# Reading a minibinder interface on a YopX domain protein

An arginine stands beside a glutamine and a proline on one strand of this target site, offering a positive charge and a long side chain to pack against. The target is a YopX protein domain-containing protein from Deinococcus, and the binder is a helical miniprotein of 70 residues.

Target sequence: MGTFDILVIPQRCEQCRNIVENRYQFKYGTPWQKEFSLGDDVNWEGNPIRWNGRPIPGLIVADAEIEPYPDCKFEYESSVIYIDNGKFIGAGRNSGRFQFGQDDYALPIESYRPLQFEEATQGVSE

Starting binder: MTEKEREVFRLAEQAARIGEFNEEFMLAHLEVLRGLPDEERSGFIAAVHEAYRDALKAEDERERRERRAQ

Here is the predicted structure of the unmutated complex.
């Protein structure tokens, strides 16, 4: 499992109807078992040799795993965290759209981010 | 307030009711952010978060009243 951070979002459980603090575990950034809230910045402090991934501008999704609720045991099968320019925006189910490889901590969202800007930095204009 | 911004706030209230940040909400939110100057993005993120939290509290209070009134 390794070291991870946690994004904590208060949400209504669709099963038990209680407001619970959903806890999304993720490794993108410099994980130190820290808890974050919506609007906080991804932590990139410390030696870059310990970074998982790199800061990616624009809209990305980070691979995540929601902790099961202790009482009602509600859980998602797969989760993602939405991040904009290093700020936590939200988290939710991975509908199958985002495919994370073994060392893919985060992926750009192609439909939202122009691919031509990143591809164009290889020396191709227009 | 633009129409796209209004839609994001509507979807934030919906997220509070259904208990899920779905792709529709997230993509609408991010579409607005993409069109904002960098210095305004943090403010918009905070505003949406506040609207979500307010909606969440309102739903919780309404549910508690309904349980007592049964």
């Amino acid at each position: 499992m390794g070291t991870f951070d946690i994004l904590v979002i208060p949400q209504r459980c669709e099963q038990c109807r209680n407001i619970v603090e959903n806890r999304y575990q993720f490794k993108y950034g410099t994980p130190w078992q820290k808890e974050f809230s919506l609007g906080d910045d991804v932590n990139w402090e410390g030696n870059p040799i310990r970074w998982n991934g790199r800061p990616i501008p624009g809209l990305i999704v980070a691979d995540a795993e929601i902790e099961p609720y202790p009482d009602c045991k509600f859980e998602y099968e797969s989760s993602v965290i939405y991040i904009d320019n290093g700020k936590f925006i939200g988290a939710g189910r991975n509908s199958g759209r985002f495919q994370f490889g073994q060392d893919d901590y985060a992926l750009p969202i192609e439909s939202y981010r122009p691919l031509q800007f990143e591809e164009a930095t290889q020396g191709v204009s227009e | 307030m633009t129409e796209k911004e209004r839609e994001v706030f509507r979807l934030a209230e919906q997220a509070a009711r259904i208990g899920e940040f779905n792709e529709e909400f997230m993509l609408a939110h991010l579409e607005v952010l993409r069109g904002l100057p960098d210095e305004e993005r943090s403010g918009f993120i905070a505003a949406v978060h506040e609207a979500y939290r307010d909606a969440l509290k309102a739903e919780d209070e309404r549910e508690r009243r309904e349980r007592r009134a049964q």

All structures and binding outcomes here are computed, and none comes from an experiment. Each variant is compared with the baseline, the best design so far, beginning with the starting binder. Mutations always refer to the binder, and since they come in pairs, an outcome belongs to both.

## 1. L30R+Y52F

The modelled interface after L30R+Y52F is far less stable. Leu30, on helix 2, packs against the target's Leu59, Tyr82 and Ile89, whereas arginine rests on Ile109 instead. On helix 3, phenylalanine reaches target Ile9 and Leu38 but lacks the hydroxyl for Tyr52's hydrogen bond to the backbone of target Pro10. Both that loss and a charge in a greasy patch may be costly.

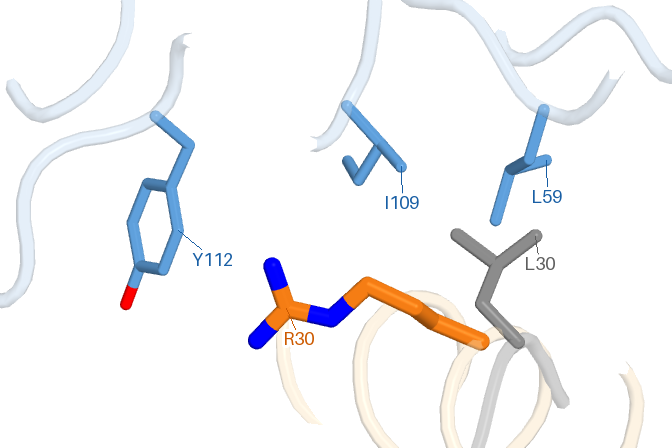
L30R near target Leu59, Ile109 and Tyr112, with the old binder overlaid on the new pose (old side chain gray, new orange, target residues blue). In every panel, a dashed line is a polar contact in that particular model; the text follows the consensus of the predictions, so the two can differ.

## 2. R34I+Y52R

The R34I+Y52R variant is predicted to be less able to bind. Helix 2's Arg34 only grazes target Tyr112, while isoleucine packs on Glu110. Arg52 keeps the hydrogen bond to target Pro10, yet the pose shifts, suggesting that this bond alone cannot hold the arrangement.

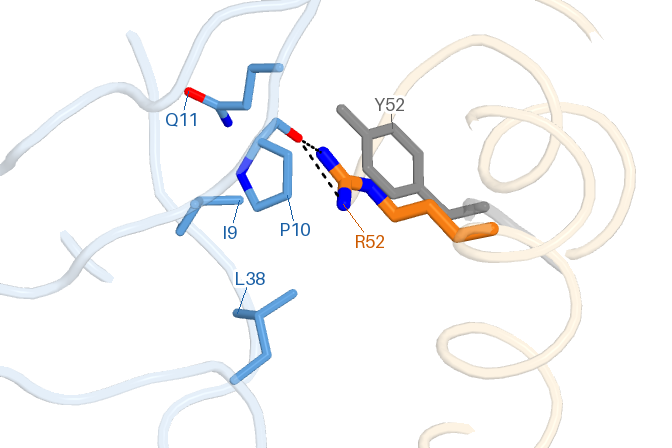
Y52R beside target Ile9, Pro10, Gln11 and Leu38.

## 3. E20Q+R34A

With E20Q+R34A, predicted affinity stays about where it was. Loop residue 20 trades a salt bridge with target Arg93 for a hydrogen bond to Glu14, and Ala34 merely brushes target Leu59. Neither original charge appears essential here.

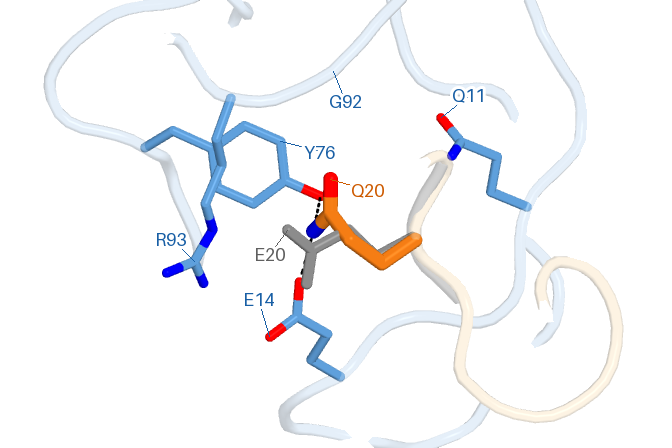
E20Q among target Gln11, Glu14, Tyr76 and Arg93.

## 4. R41L+H49L

Calculations indicate that R41L+H49L strongly disfavors complex formation. On helix 3, Arg41 normally forms a salt bridge with target Asp84, and His49 packs on target Leu38. Leucine cannot pair with an acid, a possible cause, but the variant has no reliable pose to inspect.

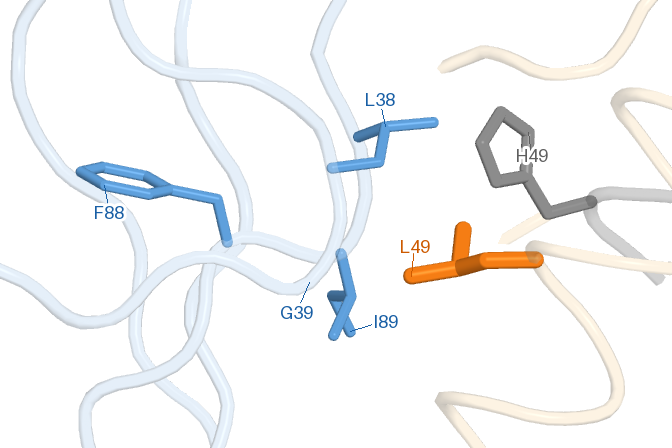
H49L with target Leu38, Gly39, Phe88 and Ile89.

## 5. R41F+L56F

If R41F+L56F is introduced, the computed verdict is severe impairment. Again the charge facing target Asp84 goes, while a bulky ring replaces helix 3's Leu56, which lies against target Pro10 and Ile19. The placement of the binder is too uncertain to describe new contacts.

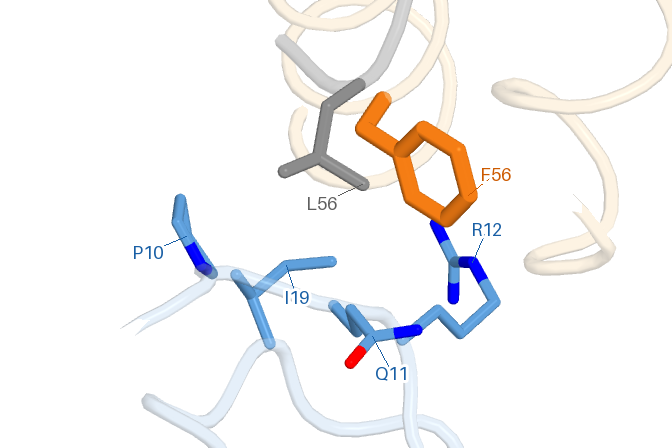
L56F, overlaid on the earlier design's pose, near target Pro10, Gln11, Arg12 and Ile19.

## 6. E23Q+L56F

The predicted interface after E23Q+L56F is much less stable. Helix 2's Glu23 bonds to both Ser95 and Arg97 of the target; glutamine keeps the serine hydrogen bond but loses the arginine salt bridge. Phe56 retains leucine's partners and adds target Gln11, so touching more residues does not guarantee a better design.

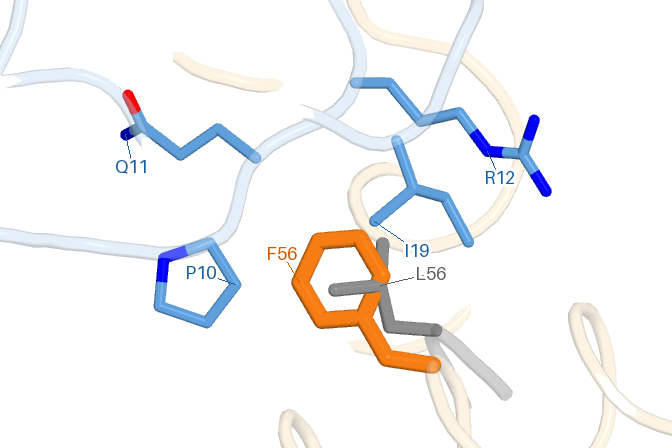
L56F against target Pro10, Gln11, Arg12 and Ile19.

## 7. R41K+H49V

R41K+H49V is expected to leave the binder less able to bind. Val49 still packs on target Leu38, but Lys41 scarcely reaches Asp84 and Asn85. Charge alone seems insufficient at position 41, where arginine's reach and broad guanidinium group may matter.

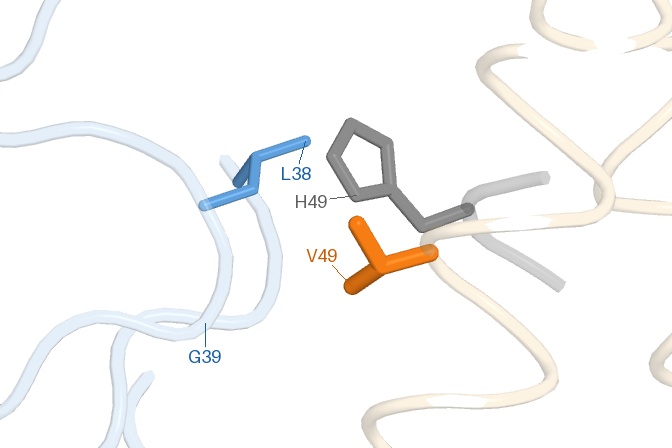
H49V beside target Leu38 and Gly39.

## 8. E23I+Y52I

With E23I+Y52I, computed affinity falls sharply. Ile23 packs on target Tyr112, giving up the bonds to Ser95 and Arg97, and Ile52 hardly meets target Pro10. The pose shifts, perhaps because both polar anchors are gone.

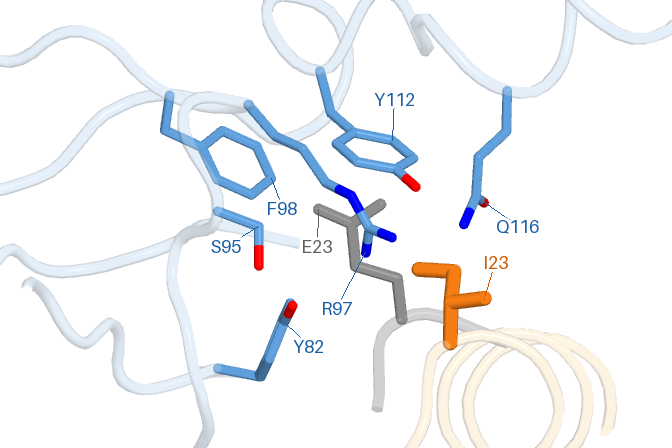
E23I near target Tyr82, Ser95, Arg97 and Tyr112.

## 9. V32I+Y52R

Calculations indicate that V32I+Y52R heavily disfavors the complex. Helix 2's position 32 has no lasting target contact with either side chain. Arg52 again bonds to the backbone of target Pro10, while binder Leu33 leaves target Asp84. Tyrosine's rigid ring may supply something arginine lacks, though the contacts do not explain so large a drop.

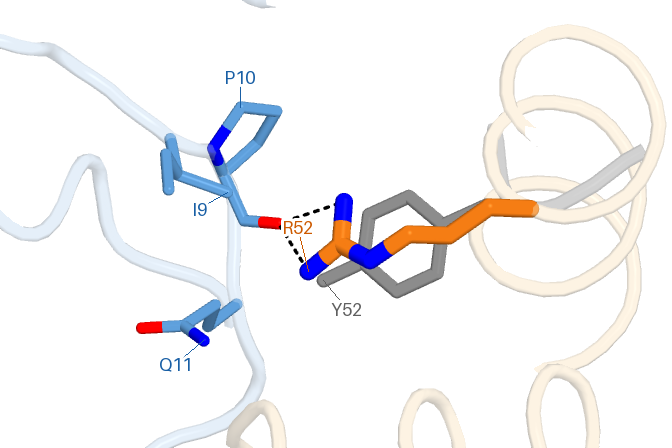
Y52R with target Ile9, Pro10 and Gln11.

## 10. E13D+L30I

If E13D+L30I is introduced, the predicted verdict is improvement. Position 13, on helix 1, stays clear of the target. Ile30 keeps target Leu59 and Tyr82 and exchanges Ile89 for Ile109, so its branched shape may suit this hydrophobic patch.

Elsewhere, the backbone of binder Ala16 and Arg17 gains hydrogen bonds to target Arg12, and that of Ile18 to target Arg17. Binder Glu20 loses target Arg93, and binder Phe21 leaves Ile9 and Gln11. Neither mutation can be credited alone, and both enter the new baseline.

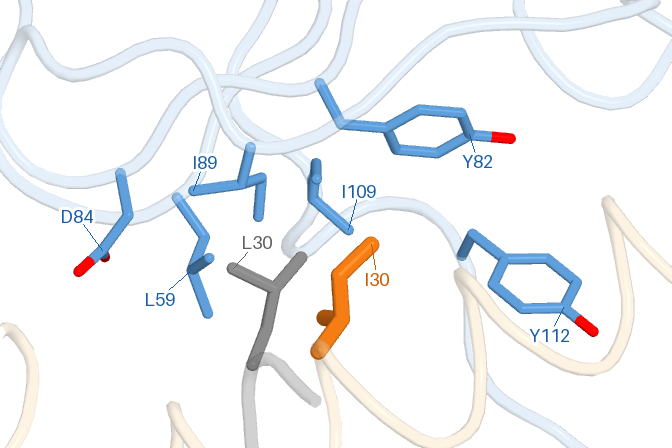
L30I among target Leu59, Tyr82, Ile89 and Ile109.

## 11. R17K+E59K

The modelled interface after R17K+E59K is less stable. Binder residue 17 loses its backbone hydrogen bond to target Arg12. Helix 3's Glu59 forms a salt bridge with that same arginine in the baseline, whereas Lys59 makes no lasting contact, plausibly because like charges repel.

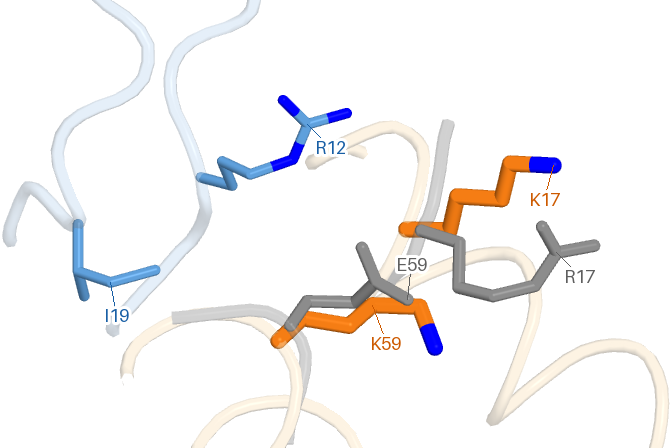
E59K and R17K near target Arg12 and Ile19.

## 12. A16G+E20Q

The A16G+E20Q variant is predicted to bind less well. Gly16 loses alanine's backbone bond to target Arg12. Gln20 gives up the baseline's salt bridge with target Arg17 and instead hydrogen bonds to Tyr76 and the Arg12 backbone. Since E20Q was tolerated earlier, albeit in another baseline, suspicion falls on glycine, which tends to loosen helices.

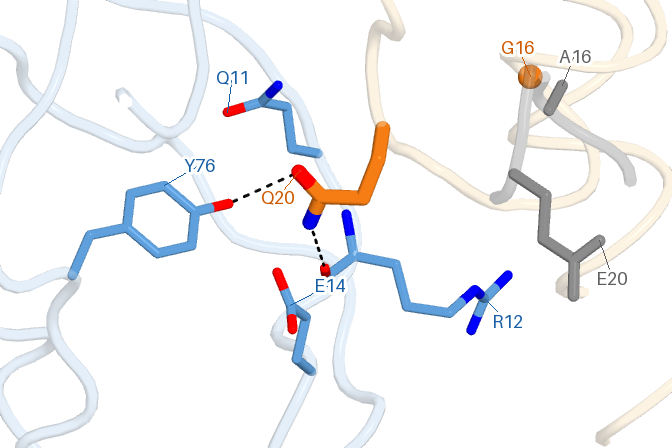
E20Q and A16G near target Gln11, Arg12, Glu14 and Tyr76, with the old binder overlaid on the new pose.

## 13. A16G+I18L

With A16G+I18L, expected affinity falls. Gly16 again disengages, and Leu18 only skims target Arg12, losing isoleucine's backbone bond to target Arg17. Binder Glu20 ends up near the like-charged target Glu14. The result fits a loosened end of helix 1, although I18L may contribute too.

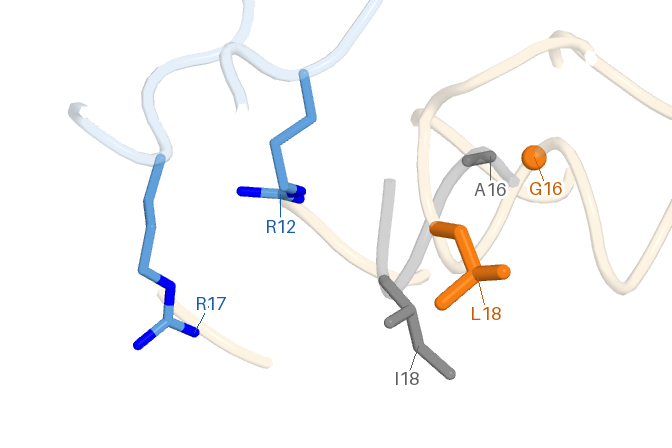
I18L and A16G beside target Arg12 and Arg17.

## 14. I30L+L56V

Calculations indicate that I30L+L56V greatly disfavors complex formation. The restored Leu30 keeps target Leu59 but not Tyr82 or Ile109, and the shorter Val56 keeps target Ile19 but not Pro10. Packing thins on both helices and the pose shifts, suggesting that shape matters as well as hydrophobicity.

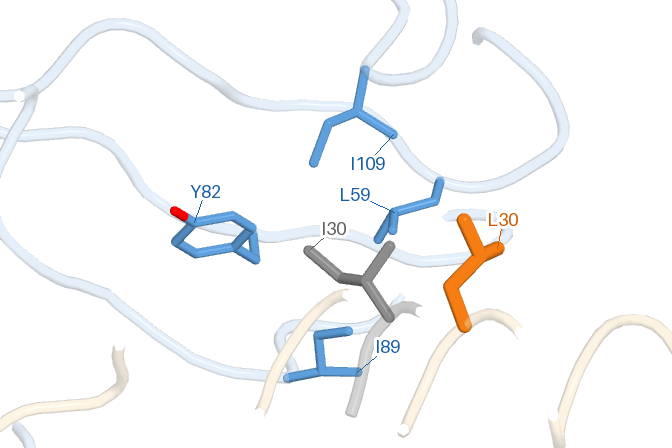
I30L with target Leu59, Tyr82, Ile89 and Ile109.

## 15. R17N+E63Y

If R17N+E63Y is introduced, the computed verdict is essentially no change. Asn17 loses the backbone bond to target Arg12. On helix 3, Tyr63 replaces a salt bridge to Arg12 with packing on target Arg17 and a hydrogen bond to the Cys16 backbone. These gains may offset the losses, which include the backbone bonds from binder Ala16 and Ile18.

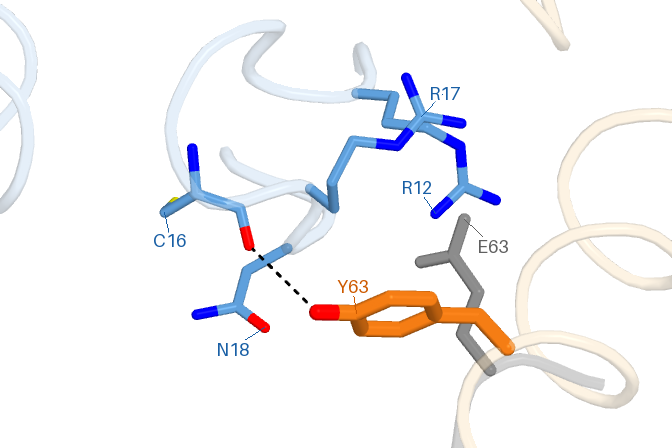
E63Y among target Arg12, Cys16, Arg17 and Asn18.

## 16. M26I+L56F

The predicted interface after M26I+L56F is far less stable. Helix 2's Met26 spans target Tyr82 and Gly90, while isoleucine reaches only Tyr82. Phe56 still meets target Pro10 and Ile19, but binder Ala16 and Arg17 lose their bonds to target Arg12. Every Phe56 variant has fared badly, hinting that the ring fits poorly.

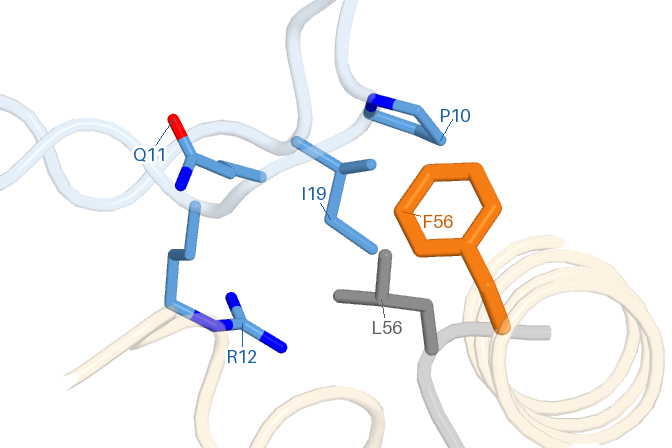
L56F near target Pro10, Gln11, Arg12 and Ile19.

## 17. E23Y+M26Y

E23Y+M26Y is expected to leave the binder much less able to bind. It removes the acid facing target Arg97 and puts large rings on neighboring turns of helix 2. Crowding near target Tyr82 is conceivable, but no trustworthy pose emerges to confirm it.

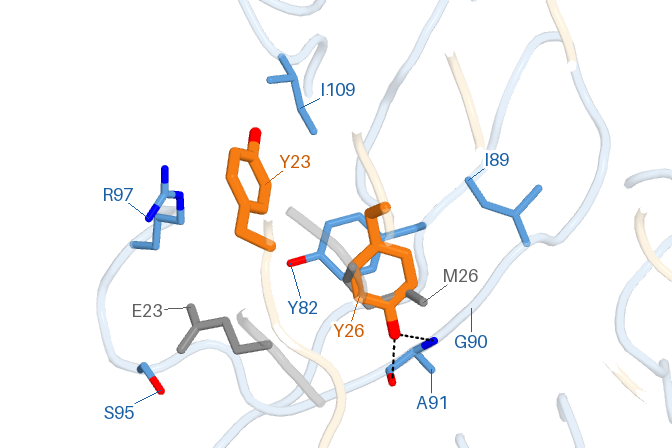
M26Y and E23Y with target Tyr82, Gly90, Ser95 and Arg97.

## 18. M26N+I45V

With M26N+I45V, predicted affinity is roughly unchanged. Asn26 keeps target Tyr82 but loses Gly90, while Val45, on helix 3, keeps target Ile89 but loses Lys87. Both positions seem to tolerate these smaller residues, so losing the Gly90 contact is unlikely to explain variant 16 by itself.

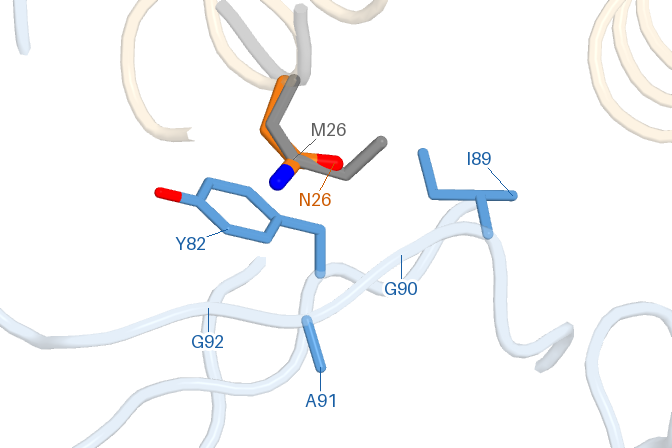
M26N beside target Tyr82, Ile89 and Gly90.

## 19. H29F+R53Y

Calculations indicate that H29F+R53Y favors complex formation. Neither His29 on helix 2 nor Arg53 on helix 3 holds a steady target contact. Phe29 now packs on target Ile89 and Tyr53 on Pro10, so the rings probably cover spare nonpolar surface without displacing an anchor. Binder Glu20 also switches from target Arg17 back to Arg93. Both mutations are kept.

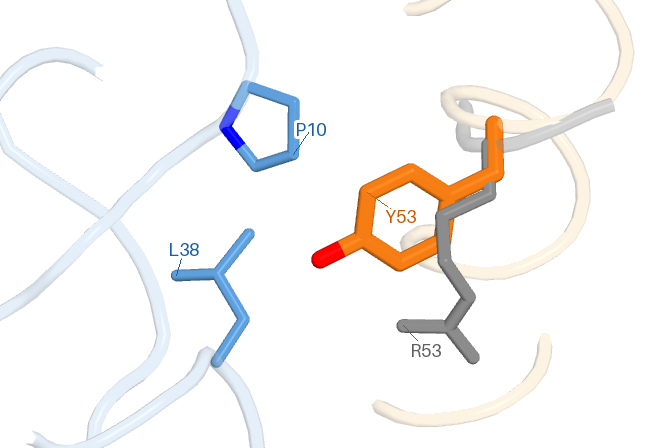
R53Y next to target Pro10 and Leu38.

## The resulting design

Variant 19 is the best overall, carrying E13D+H29F+L30I+R53Y. Its modelled interface is confident, and it is predicted to bind far better than the starting binder.

Final binder: MTEKEREVFRLADQAARIGEFNEEFMLAFIEVLRGLPDEERSGFIAAVHEAYYDALKAEDERERRERRAQ

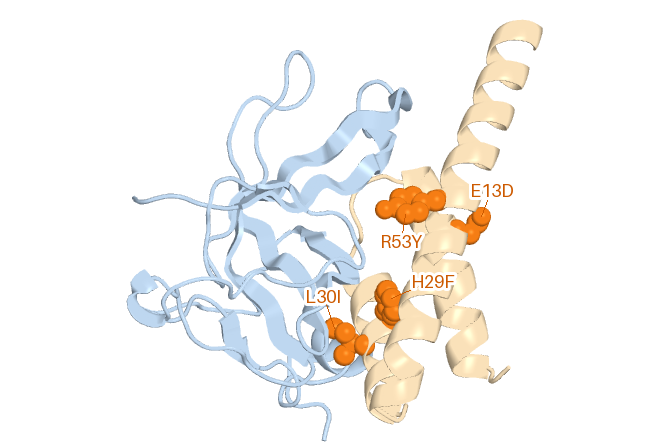
The final complex, with the target pale blue, the binder pale orange and side chains that differ from the start as orange spheres.

## What this target wants

The predictions favor hydrophobic packing in two regions. Binder Ile30 covers target Leu59, Tyr82 and Ile109, with Phe29 nearby on Ile89. Binder Tyr53 and Leu56 cover target Pro10, and Leu56 also meets Ile19.

Around this packing, the favored polar residues are Glu23 for target Ser95 and Arg97, Arg41 for Asp84, Tyr52 for the Pro10 backbone, and Glu59 near Arg12 and Arg17. Binder His49, against target Leu38 and Ile89, is also worth keeping. Positions 17, 20, 34, 45 and 63 each tolerate a substitution in at least one pairing.

The predictions discourage replacing Glu23, Arg41 or Tyr52, and placing glycine at 16, isoleucine or tyrosine at 26, arginine at 30, phenylalanine or valine at 56, or lysine at 59. Each of these preferences is inferred from paired mutations.